The target was a bacterial polymerase nucleotidyl transferase domain-containing protein.

Target sequence: MTIRSLSQSKKFKNLLKVYRVKRLALFGSYAAGKPEKRSDVDFLVEFEPEADLLDQVGLQQDLERFLKKKVDVVTPNSLSKYFRDDVLRKAVYL

Starting minibinder sequence: MSKKRKKKLRKKLEKIYEDFQRKLDKAVDKGDDDDDDLDDIADDFRERLEKFRKSLSKEDKDDELDELMSRLFDLFKKNVKYYKKAR

Predicted structure:
């Protein structure tokens, strides 16, 4: 299973529901199609309003377990304003 | 620790993170953004998180709060990294 085909996984979809994810995108090297073997998988995540930091931490931990790779989960508001637009423009939504 | 107390501590951590994110953005606005300047802000954030950890009572400490602080620091360092790449 490739990272870009995650949206077809029932387990992945269930994780998004458990952690109150509204929608999710790749950014960074995996979105650019140039990952190295040890590259982090960078997800840009929009959560439902009732989510909290435990949902963000929990999602990251469970995605790492599921993918067997280091994962970063960031939200649009946590990005520096100076590259938030660049990340959003390059994001690949799943 | 109670659910109400845990939520209060997490919101305080979010405010600390947001304050340092604003410091990072301001440094770039002013042109005070060479690699050492950005790394200093990240070091200051790490020190602020350690101060927060040391201020916690024994009853407030737990592994989830420690993990959150670690993840917030990693997130902040990721923002610094993306900033350096964008230059």
């Amino acid at each position: 299973m490739t990272i870009r085909s995650l949206s077809q996984s029932k387990k992945f979809k269930n994780l998004l529901k458990v952690y109150r994810v509204k929608r999710l995108a790749l950014f960074g090297s995996y979105a650019a199609g140039k990952p190295e073997k040890r590259s982090d998988v960078d997800f840009l995540v929009e959560f439902e309003p009732e989510a909290d930091l435990l949902d963000q931490v929990g999602l990251q931990q469970d995605l790492e377990r599921f993918l067997k790779k280091k994962v970063d989960v960031v939200t649009p508001n946590s990005l520096s304003k100076y590259f938030r637009d660049d990340v959003l423009r390059k994001a690949v939504y799943l | 620790m109670s659910k109400k107390r845990k939520k209060k501590l997490r919101k305080k951590l979010e405010k600390i993170y947001e304050d340092f994110q604003r410091k990072l953005d301001k440094a770039v606005d002013k042109g005070d953004d060479d690699d050492d300047d950005l790394d200093d802000i990240a070091d200051d954030f790490r020190e602020r998180l350690e101060k927060f950890r040391k201020s916690l009572s024994k009853e407030d400490k737990d592994d989830e709060l420690d993990e959150l602080m670690s993840r917030l620091f990693d997130l902040f360092k990721k923002n610094v990294k993306y900033y350096k790449k964008a230059r």

Every structure and every verdict on binding here was computed rather than measured.

The first variant changed the binder's aspartate 29 to isoleucine and glutamate 64 to tyrosine. Asp29 had formed a salt bridge with target Lys81 and a hydrogen bond with target Tyr82, while Glu64, in a loop, rested on target Leu54. In this variant, the binder's predicted hold was weaker. No reliable pose emerged. Isoleucine cannot make aspartate's polar bonds, but either substitution could have been responsible.

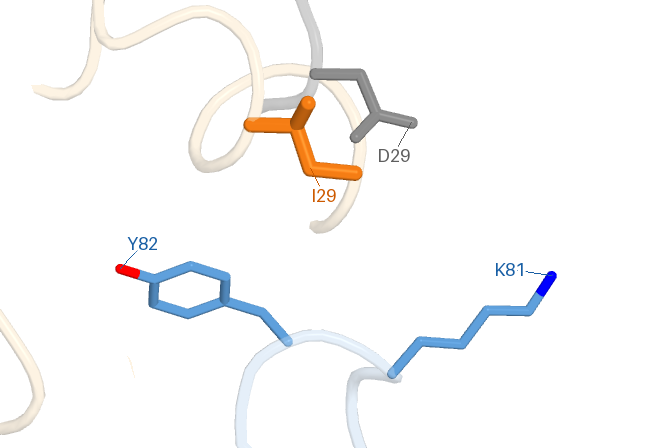
Aspartate 29 to isoleucine beside target Lys81 and Tyr82, with the old side chain gray, the new one orange and target residues blue. The close-ups each come from a single predicted structure, whose polar contacts are dashed; the discussion ignores those that don't recur across predictions.

Next, the binder's contact with target Leu54 was changed alone, glutamate 64 to valine. When this was introduced, predicted binding improved, and the variant became the working design. Val64 only grazed that leucine, but binder Gln21 gained a hydrogen bond to target Leu79, and binder Arg71 to target Gln60 and Val73. Removing a charge beside a hydrophobic residue may have let the binder settle differently.

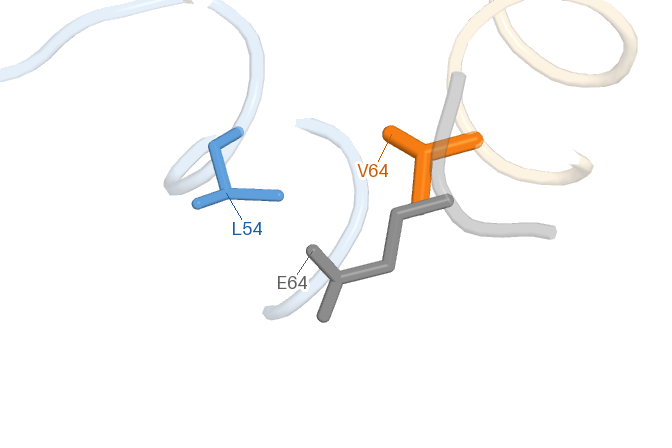
Glutamate 64 to valine beside target Leu54.

In the binder's fourth helix, tyrosine 82 to methionine replaced a ring lying against target Tyr82, Phe83 and Asp86. The change seemed to hurt predicted binding. The complex could not be placed with confidence, though a flexible chain plausibly suited this aromatic patch less than a ring did.

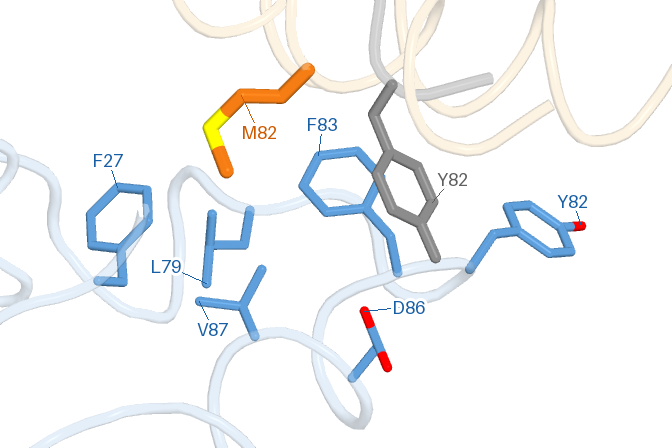
Binder tyrosine 82 to methionine among target Phe27, Tyr82, Phe83 and Asp86.

On the same helix, arginine 71 to leucine replaced a residue that hydrogen bonded to target Gln60 and the backbone of target Val73. With leucine in place, the binder was predicted to underperform the working design. Its pose was uncertain, and those bonds may have been lost without compensation in this setting.

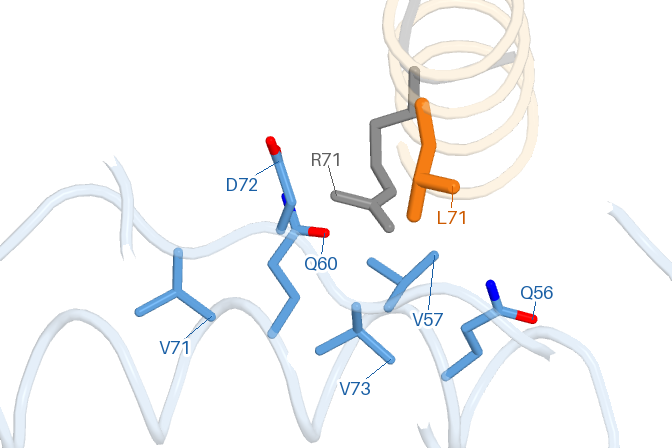
Arginine 71 to leucine near target Gln56, Val57, Gln60 and Val73.

Glutamate 67 to glycine removed a fourth-helix side chain that only brushed target Val57. According to the prediction, it probably impaired binding severely. There was no dependable pose, and so faint a contact hardly explained the loss. Glycine's flexibility may have destabilized the helix.

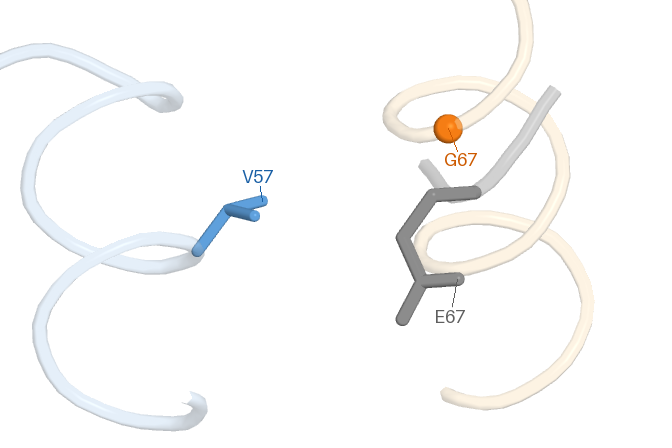
Glutamate 67 to glycine beside target Val57.

Lysine 7 to leucine was paired with leucine 68 to isoleucine. Binder Lys7, in the first helix, had scarcely reached target Asp52, while binder Leu68 sat against target Leu53 and Val57. The modelled hold was weaker, with no trustworthy pose. Isoleucine branches near the backbone and might have fitted less well, but neither substitution was tested alone.

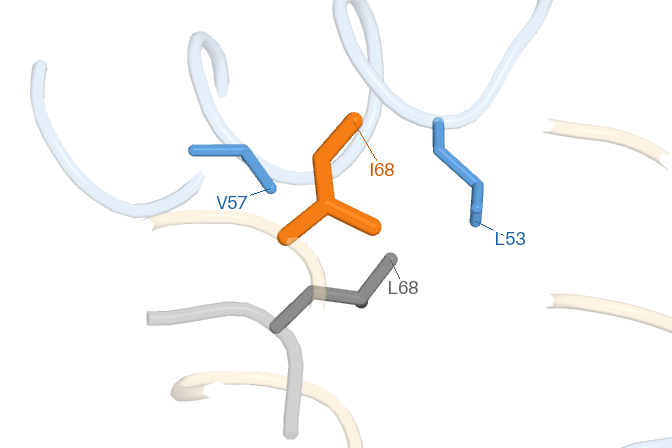
Leucine 68 to isoleucine beside target Leu53 and Val57.

Another variant combined glutamate 67 to glycine, leucine 75 to threonine and tyrosine 83 to valine. Binder Glu67 had skimmed target Val57, binder Leu75 had covered target Val74 and Ser78, and binder Tyr83 had packed and hydrogen bonded with target Ser80 and Tyr82. When these were introduced, computed binding declined, and the pose was unresolved. Smaller side chains and a less stable helix could both have contributed.

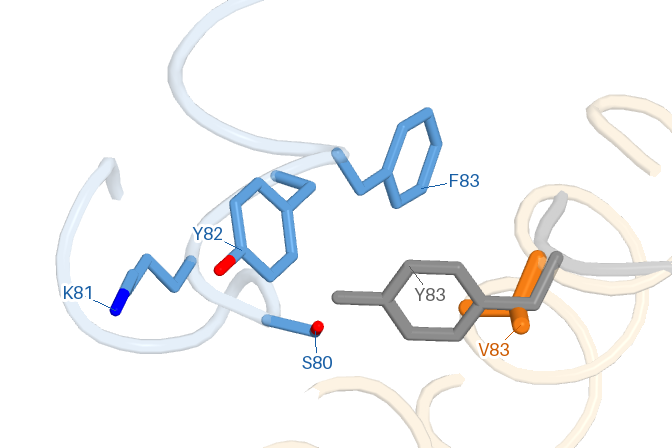
Tyrosine 83 to valine near target Ser80, Tyr82 and Phe83, with the variant laid onto the earlier design's pose.

Arginine 10 to leucine was then tried with arginine 71 to leucine. Binder Arg10 had formed a salt bridge with target Asp52 and leaned on target Leu54, while binder Arg71 bonded to target Gln60 and Val73. The pair seemed to help predicted binding greatly, and both were carried forward. Binder Leu10 lay against target Leu54, and binder Leu71 against target Gln56 and Val57, suggesting that this target helix welcomed nonpolar partners. Since Leu71 alone had fared worse, Leu10 either drove the gain or worked jointly with it.

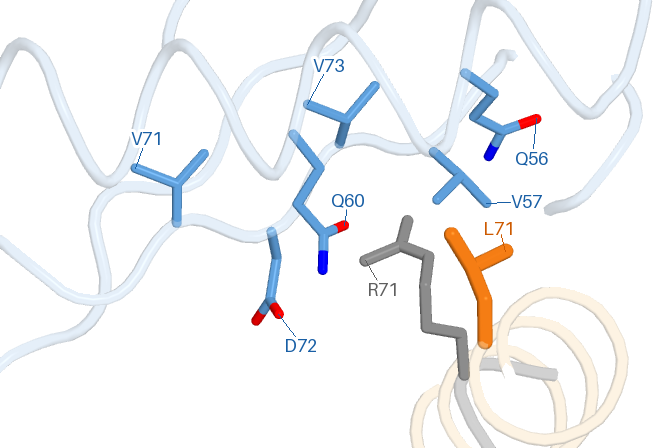
Arginine 71 to leucine with target Gln56, Val57 and Gln60.

Leucine 24 to methionine came with tyrosine 82 to phenylalanine. Binder Leu24 had just reached target Ser80, and binder Tyr82 lay against target Tyr82, Phe83 and Asp86. With both in place, the binder was predicted to fall far short of the working design. Met24 found no lasting partner, Phe82 kept only target Phe83, and binder Asp25, Lys78 and Asn79 lost packing. The missing hydroxyl may have mattered, though its effect was not isolated.

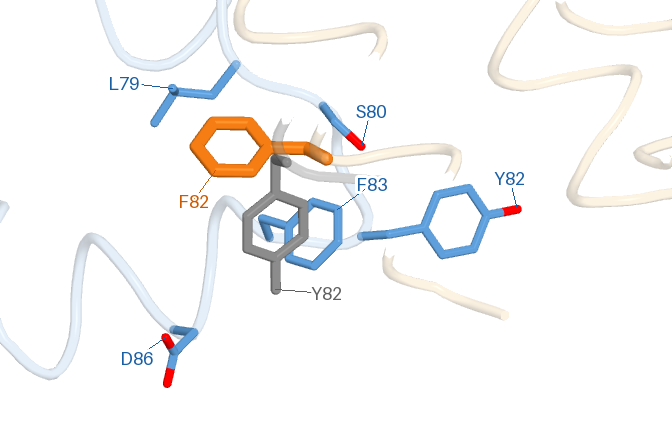
Binder tyrosine 82 to phenylalanine near target Tyr82, Phe83 and Asp86.

Glutamate 67 to glycine was tried on the current working design, where the glutamate hydrogen bonded to target Gln61. It probably impaired binding greatly, by the computed comparison. Gly67 made no stable contact, and binder Gln21 lost its bonds to the backbone of target Asn77 and Leu79. Effects on another helix suggested a shift in how the whole binder sat.

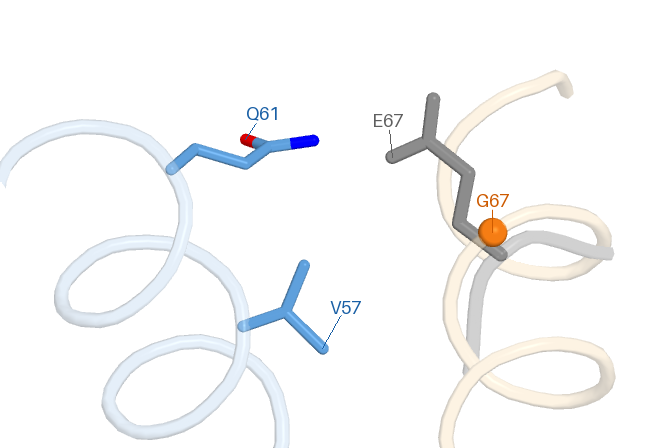
Glutamate 67 to glycine near target Val57 and Gln61.

Glutamine 21 to leucine replaced the first-helix residue that bonded to the backbone of target Asn77 and Leu79. In this variant the predicted hold was stronger, and it became the working design. Leu21 nestled against target Ser78 and Ser80, binder Leu24 gained packing on that same Ser80, and binder Asp74 formed a salt bridge with target Lys70 while nearing the like-charged target Asp72. Leucine is cheaper to bury than glutamine, which may have outweighed the lost bonds.

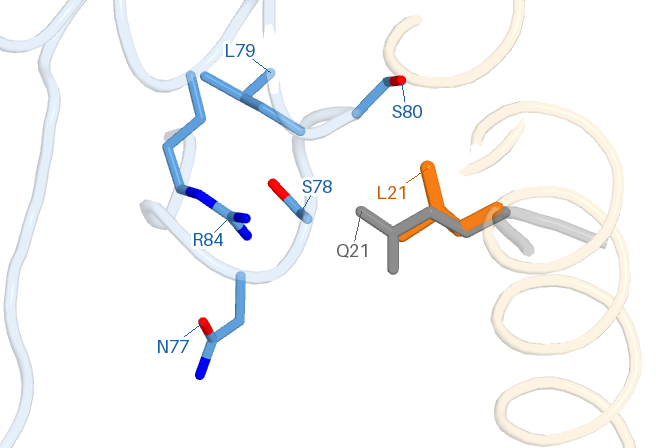
Glutamine 21 to leucine beside target Asn77, Ser78, Leu79 and Ser80.

Valine 28 to glutamine was combined with asparagine 79 to valine. Binder Val28 had touched target Tyr82, while binder Asn79 bonded to the backbone of target Ser78 and Ser80 and met target Phe83. When the pair was introduced, predicted binding declined sharply, leaving no credible pose. Valine's side chain cannot supply those bonds, and glutamine put a polar group at a hydrophobic contact, so either could have been costly.

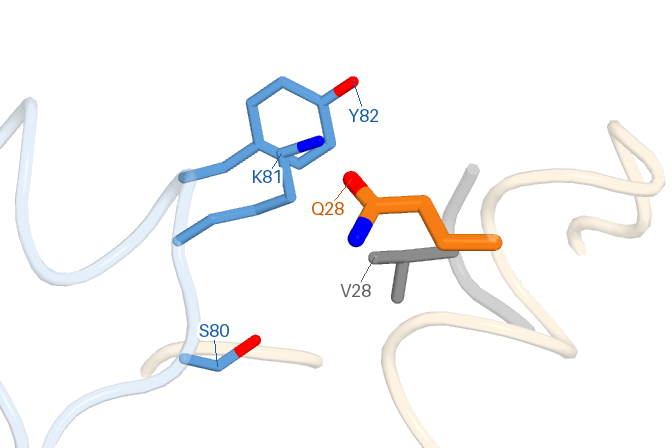
Valine 28 to glutamine near target Ser80, Lys81 and Tyr82, with the variant laid onto the earlier design's pose.

The next variant carried leucine 24 to isoleucine, aspartate 74 to leucine and leucine 75 to valine. On the target, the first had touched Ser80, the second Lys70 and Asp72, and the third Val74. The changes seemed to hurt modelled binding badly. Ile24 grazed target Ser80 and Phe83, Leu74 lay on target Asp72, and Val75 met target Ser78 instead of target Val74. Binder Tyr82 also lost its hydrogen bond to target Asp86. Covering a charge with leucine and putting beta-branched residues in helices were both possible causes.

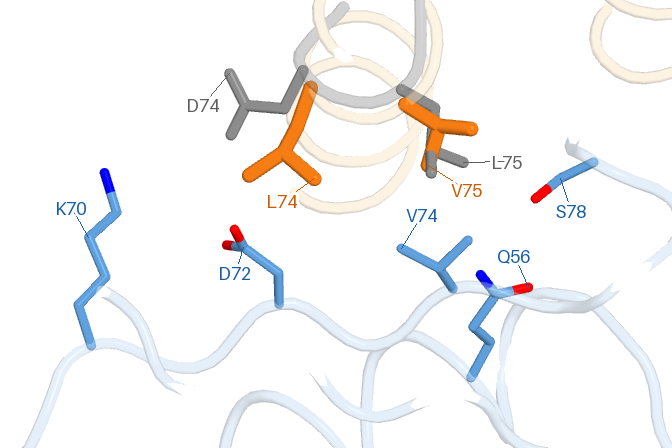
Leucine 75 to valine and aspartate 74 to leucine near target Lys70, Asp72, Val74 and Ser78.

Glutamate 67 to glycine was then paired with tyrosine 82 to phenylalanine. Binder Glu67 had rested on target Gln61, and binder Tyr82 had touched target Tyr82 and Phe83 and hydrogen bonded to target Asp86. With both in place, the binder was predicted to trail the working design by a wide margin. Gly67 kept only faint contacts, and Phe82 lay among target Leu79, Phe83 and Val87, without the hydrogen bond. Given its earlier results, glycine alone might have explained the drop.

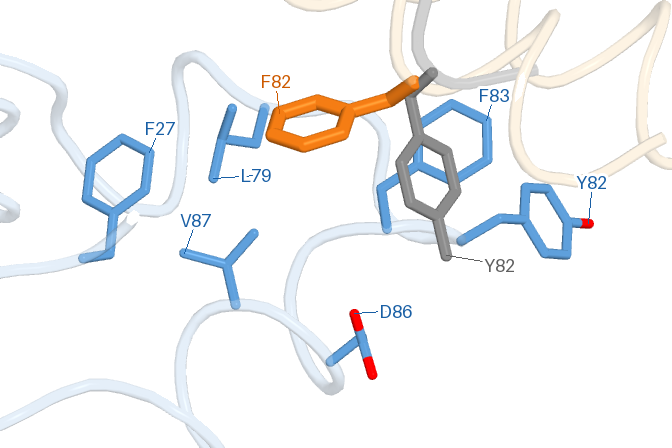
Binder tyrosine 82 to phenylalanine among target Leu79, Phe83, Asp86 and Val87.

Lysine 6 to arginine altered a first-helix residue that lightly touched target Leu54. It probably made no difference to predicted binding and was not kept. Arg6 touched that leucine just as lightly, as one might expect from exchanging two long, positive side chains at the rim.

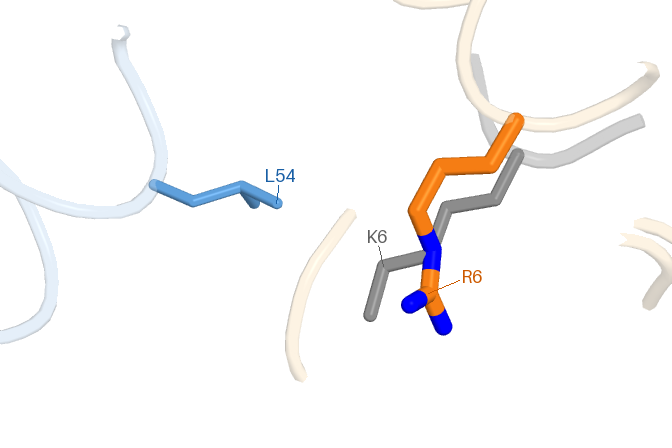
Lysine 6 to arginine beside target Leu54.

Lysine 6 to arginine, beside target Leu54, was also tried with aspartate 33 to threonine and leucine 65 to asparagine, both at binder loop positions lacking a consistent target contact. The predicted hold was stronger, and all three entered the working design. Arg6 now packed against target Leu54, binder Leu10 added target Asp52 and Leu53, and binder Leu21 added target Leu79, while binder Leu24 and Asp74 lost contacts. Thr33 and Asn65 still had no regular partners. Because Arg6 alone had been neutral, one or both loop substitutions probably helped indirectly.

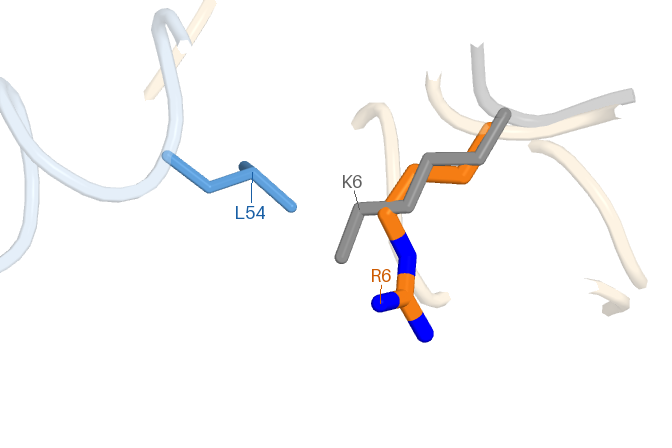
Lysine 6 to arginine beside target Leu54, with the old binder laid onto the new pose.

Aspartate 25 to asparagine, glutamate 67 to glycine and aspartate 74 to arginine came together. Binder Asp25 had hydrogen bonded to target Ser80 and the backbone of target Lys81, binder Glu67 had brushed target Val57 and Gln61, and binder Asp74 had no stable partner. When these were introduced, computed binding declined. Asn25 kept the hydrogen bonds, and Arg74 formed salt bridges with target Glu64 and Asp72, though close to the positive target Lys70. Binder Tyr82 lost its bond to target Asp86. The new bridges may have been outweighed by that loss, the repulsion or the glycine.

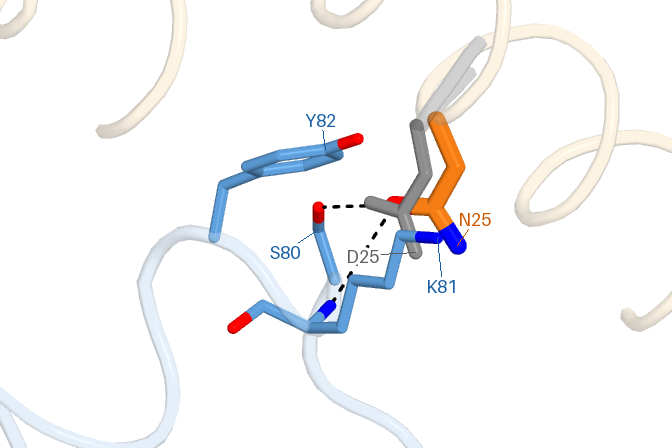
Aspartate 25 to asparagine near target Ser80, Lys81 and Tyr82.

Glutamate 14 to leucine replaced a first-helix residue lying against target Leu53. The change seemed to do nothing for predicted binding and was set aside. Leu14 only skimmed its partner, so the added hydrophobic surface probably went largely unused.

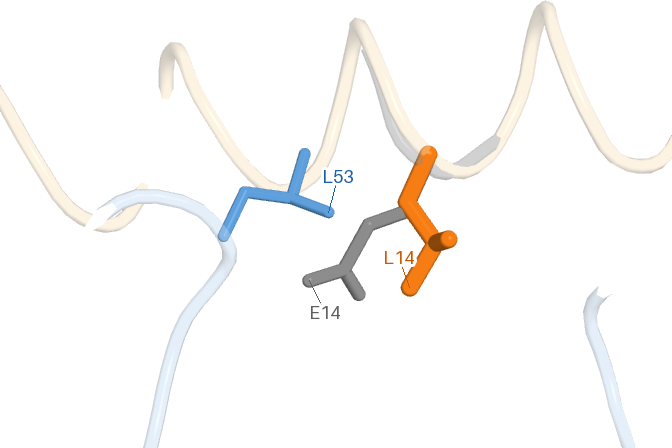
Glutamate 14 to leucine beside target Leu53.

Valine 28 to isoleucine enlarged a first-helix contact with target Tyr82. With it in place, the binder appeared to match the working design in predicted binding, and valine stayed. Ile28 met the same ring, suggesting that the extra carbon was tolerated but added little.

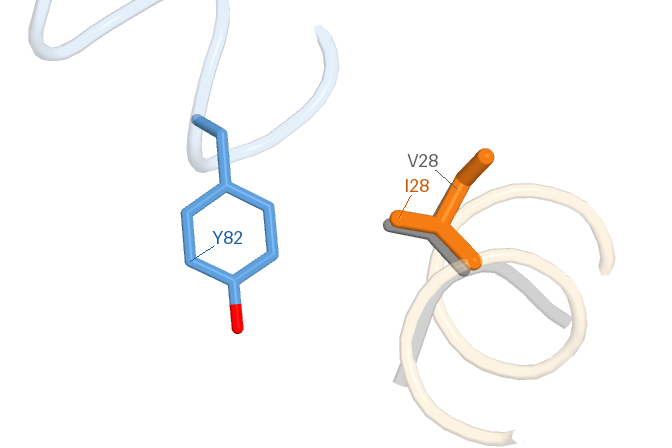
Valine 28 to isoleucine beside target Tyr82.

The best design overall carried lysine 6 to arginine, arginine 10 to leucine, glutamine 21 to leucine, aspartate 33 to threonine, glutamate 64 to valine, leucine 65 to asparagine and arginine 71 to leucine. It was predicted to bind far better than the start, with a confidently modelled interface.

Final sequence: MSKKRRKKLLKKLEKIYEDFLRKLDKAVDKGDTDDDDLDDIADDFRERLEKFRKSLSKEDKDDVNDELMSLLFDLFKKNVKYYKKAR

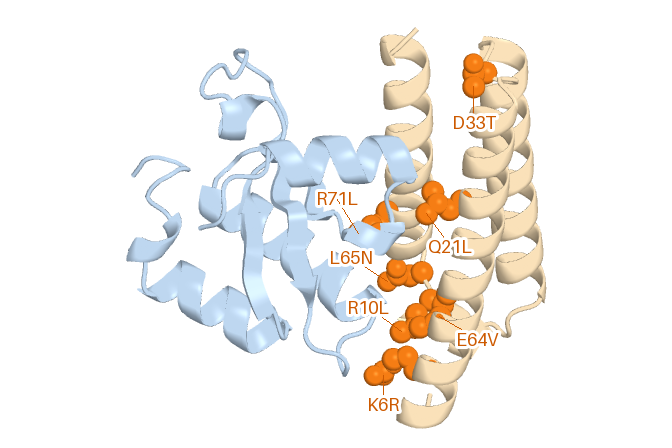
The whole final complex, with the target pale blue, the binder pale orange and side chains that differ from the start as orange spheres.

The predictions favored a binder that covered the target's Leu53, Leu54 and Val57 with leucines at positions 10, 68 and 71, the last paying off only alongside Leu10. They also favored valine at binder position 64 and leucine at 21, against the target's Ser78 to Ser80. Binder Leu75 on target Val74, and valine or isoleucine at 28 on target Tyr82, extended this nonpolar packing.

Around it, the best design retained polar partners: binder Asp25 and Asp29 for target Ser80 to Tyr82, binder Lys78 for target Asp42 and Asp72, and binder Tyr17, Asn79 and Tyr83 for the target's backbone. Tyrosine remained the preferred residue at binder position 82, reaching both target Phe83 and Asp86. The predictions argued against methionine there and, most consistently, against glycine at helical position 67. Variants with phenylalanine at 82 or beta-branched residues at binder positions 68, 75, 79 or 83 also fared worse, although those substitutions were only ever tried in combination.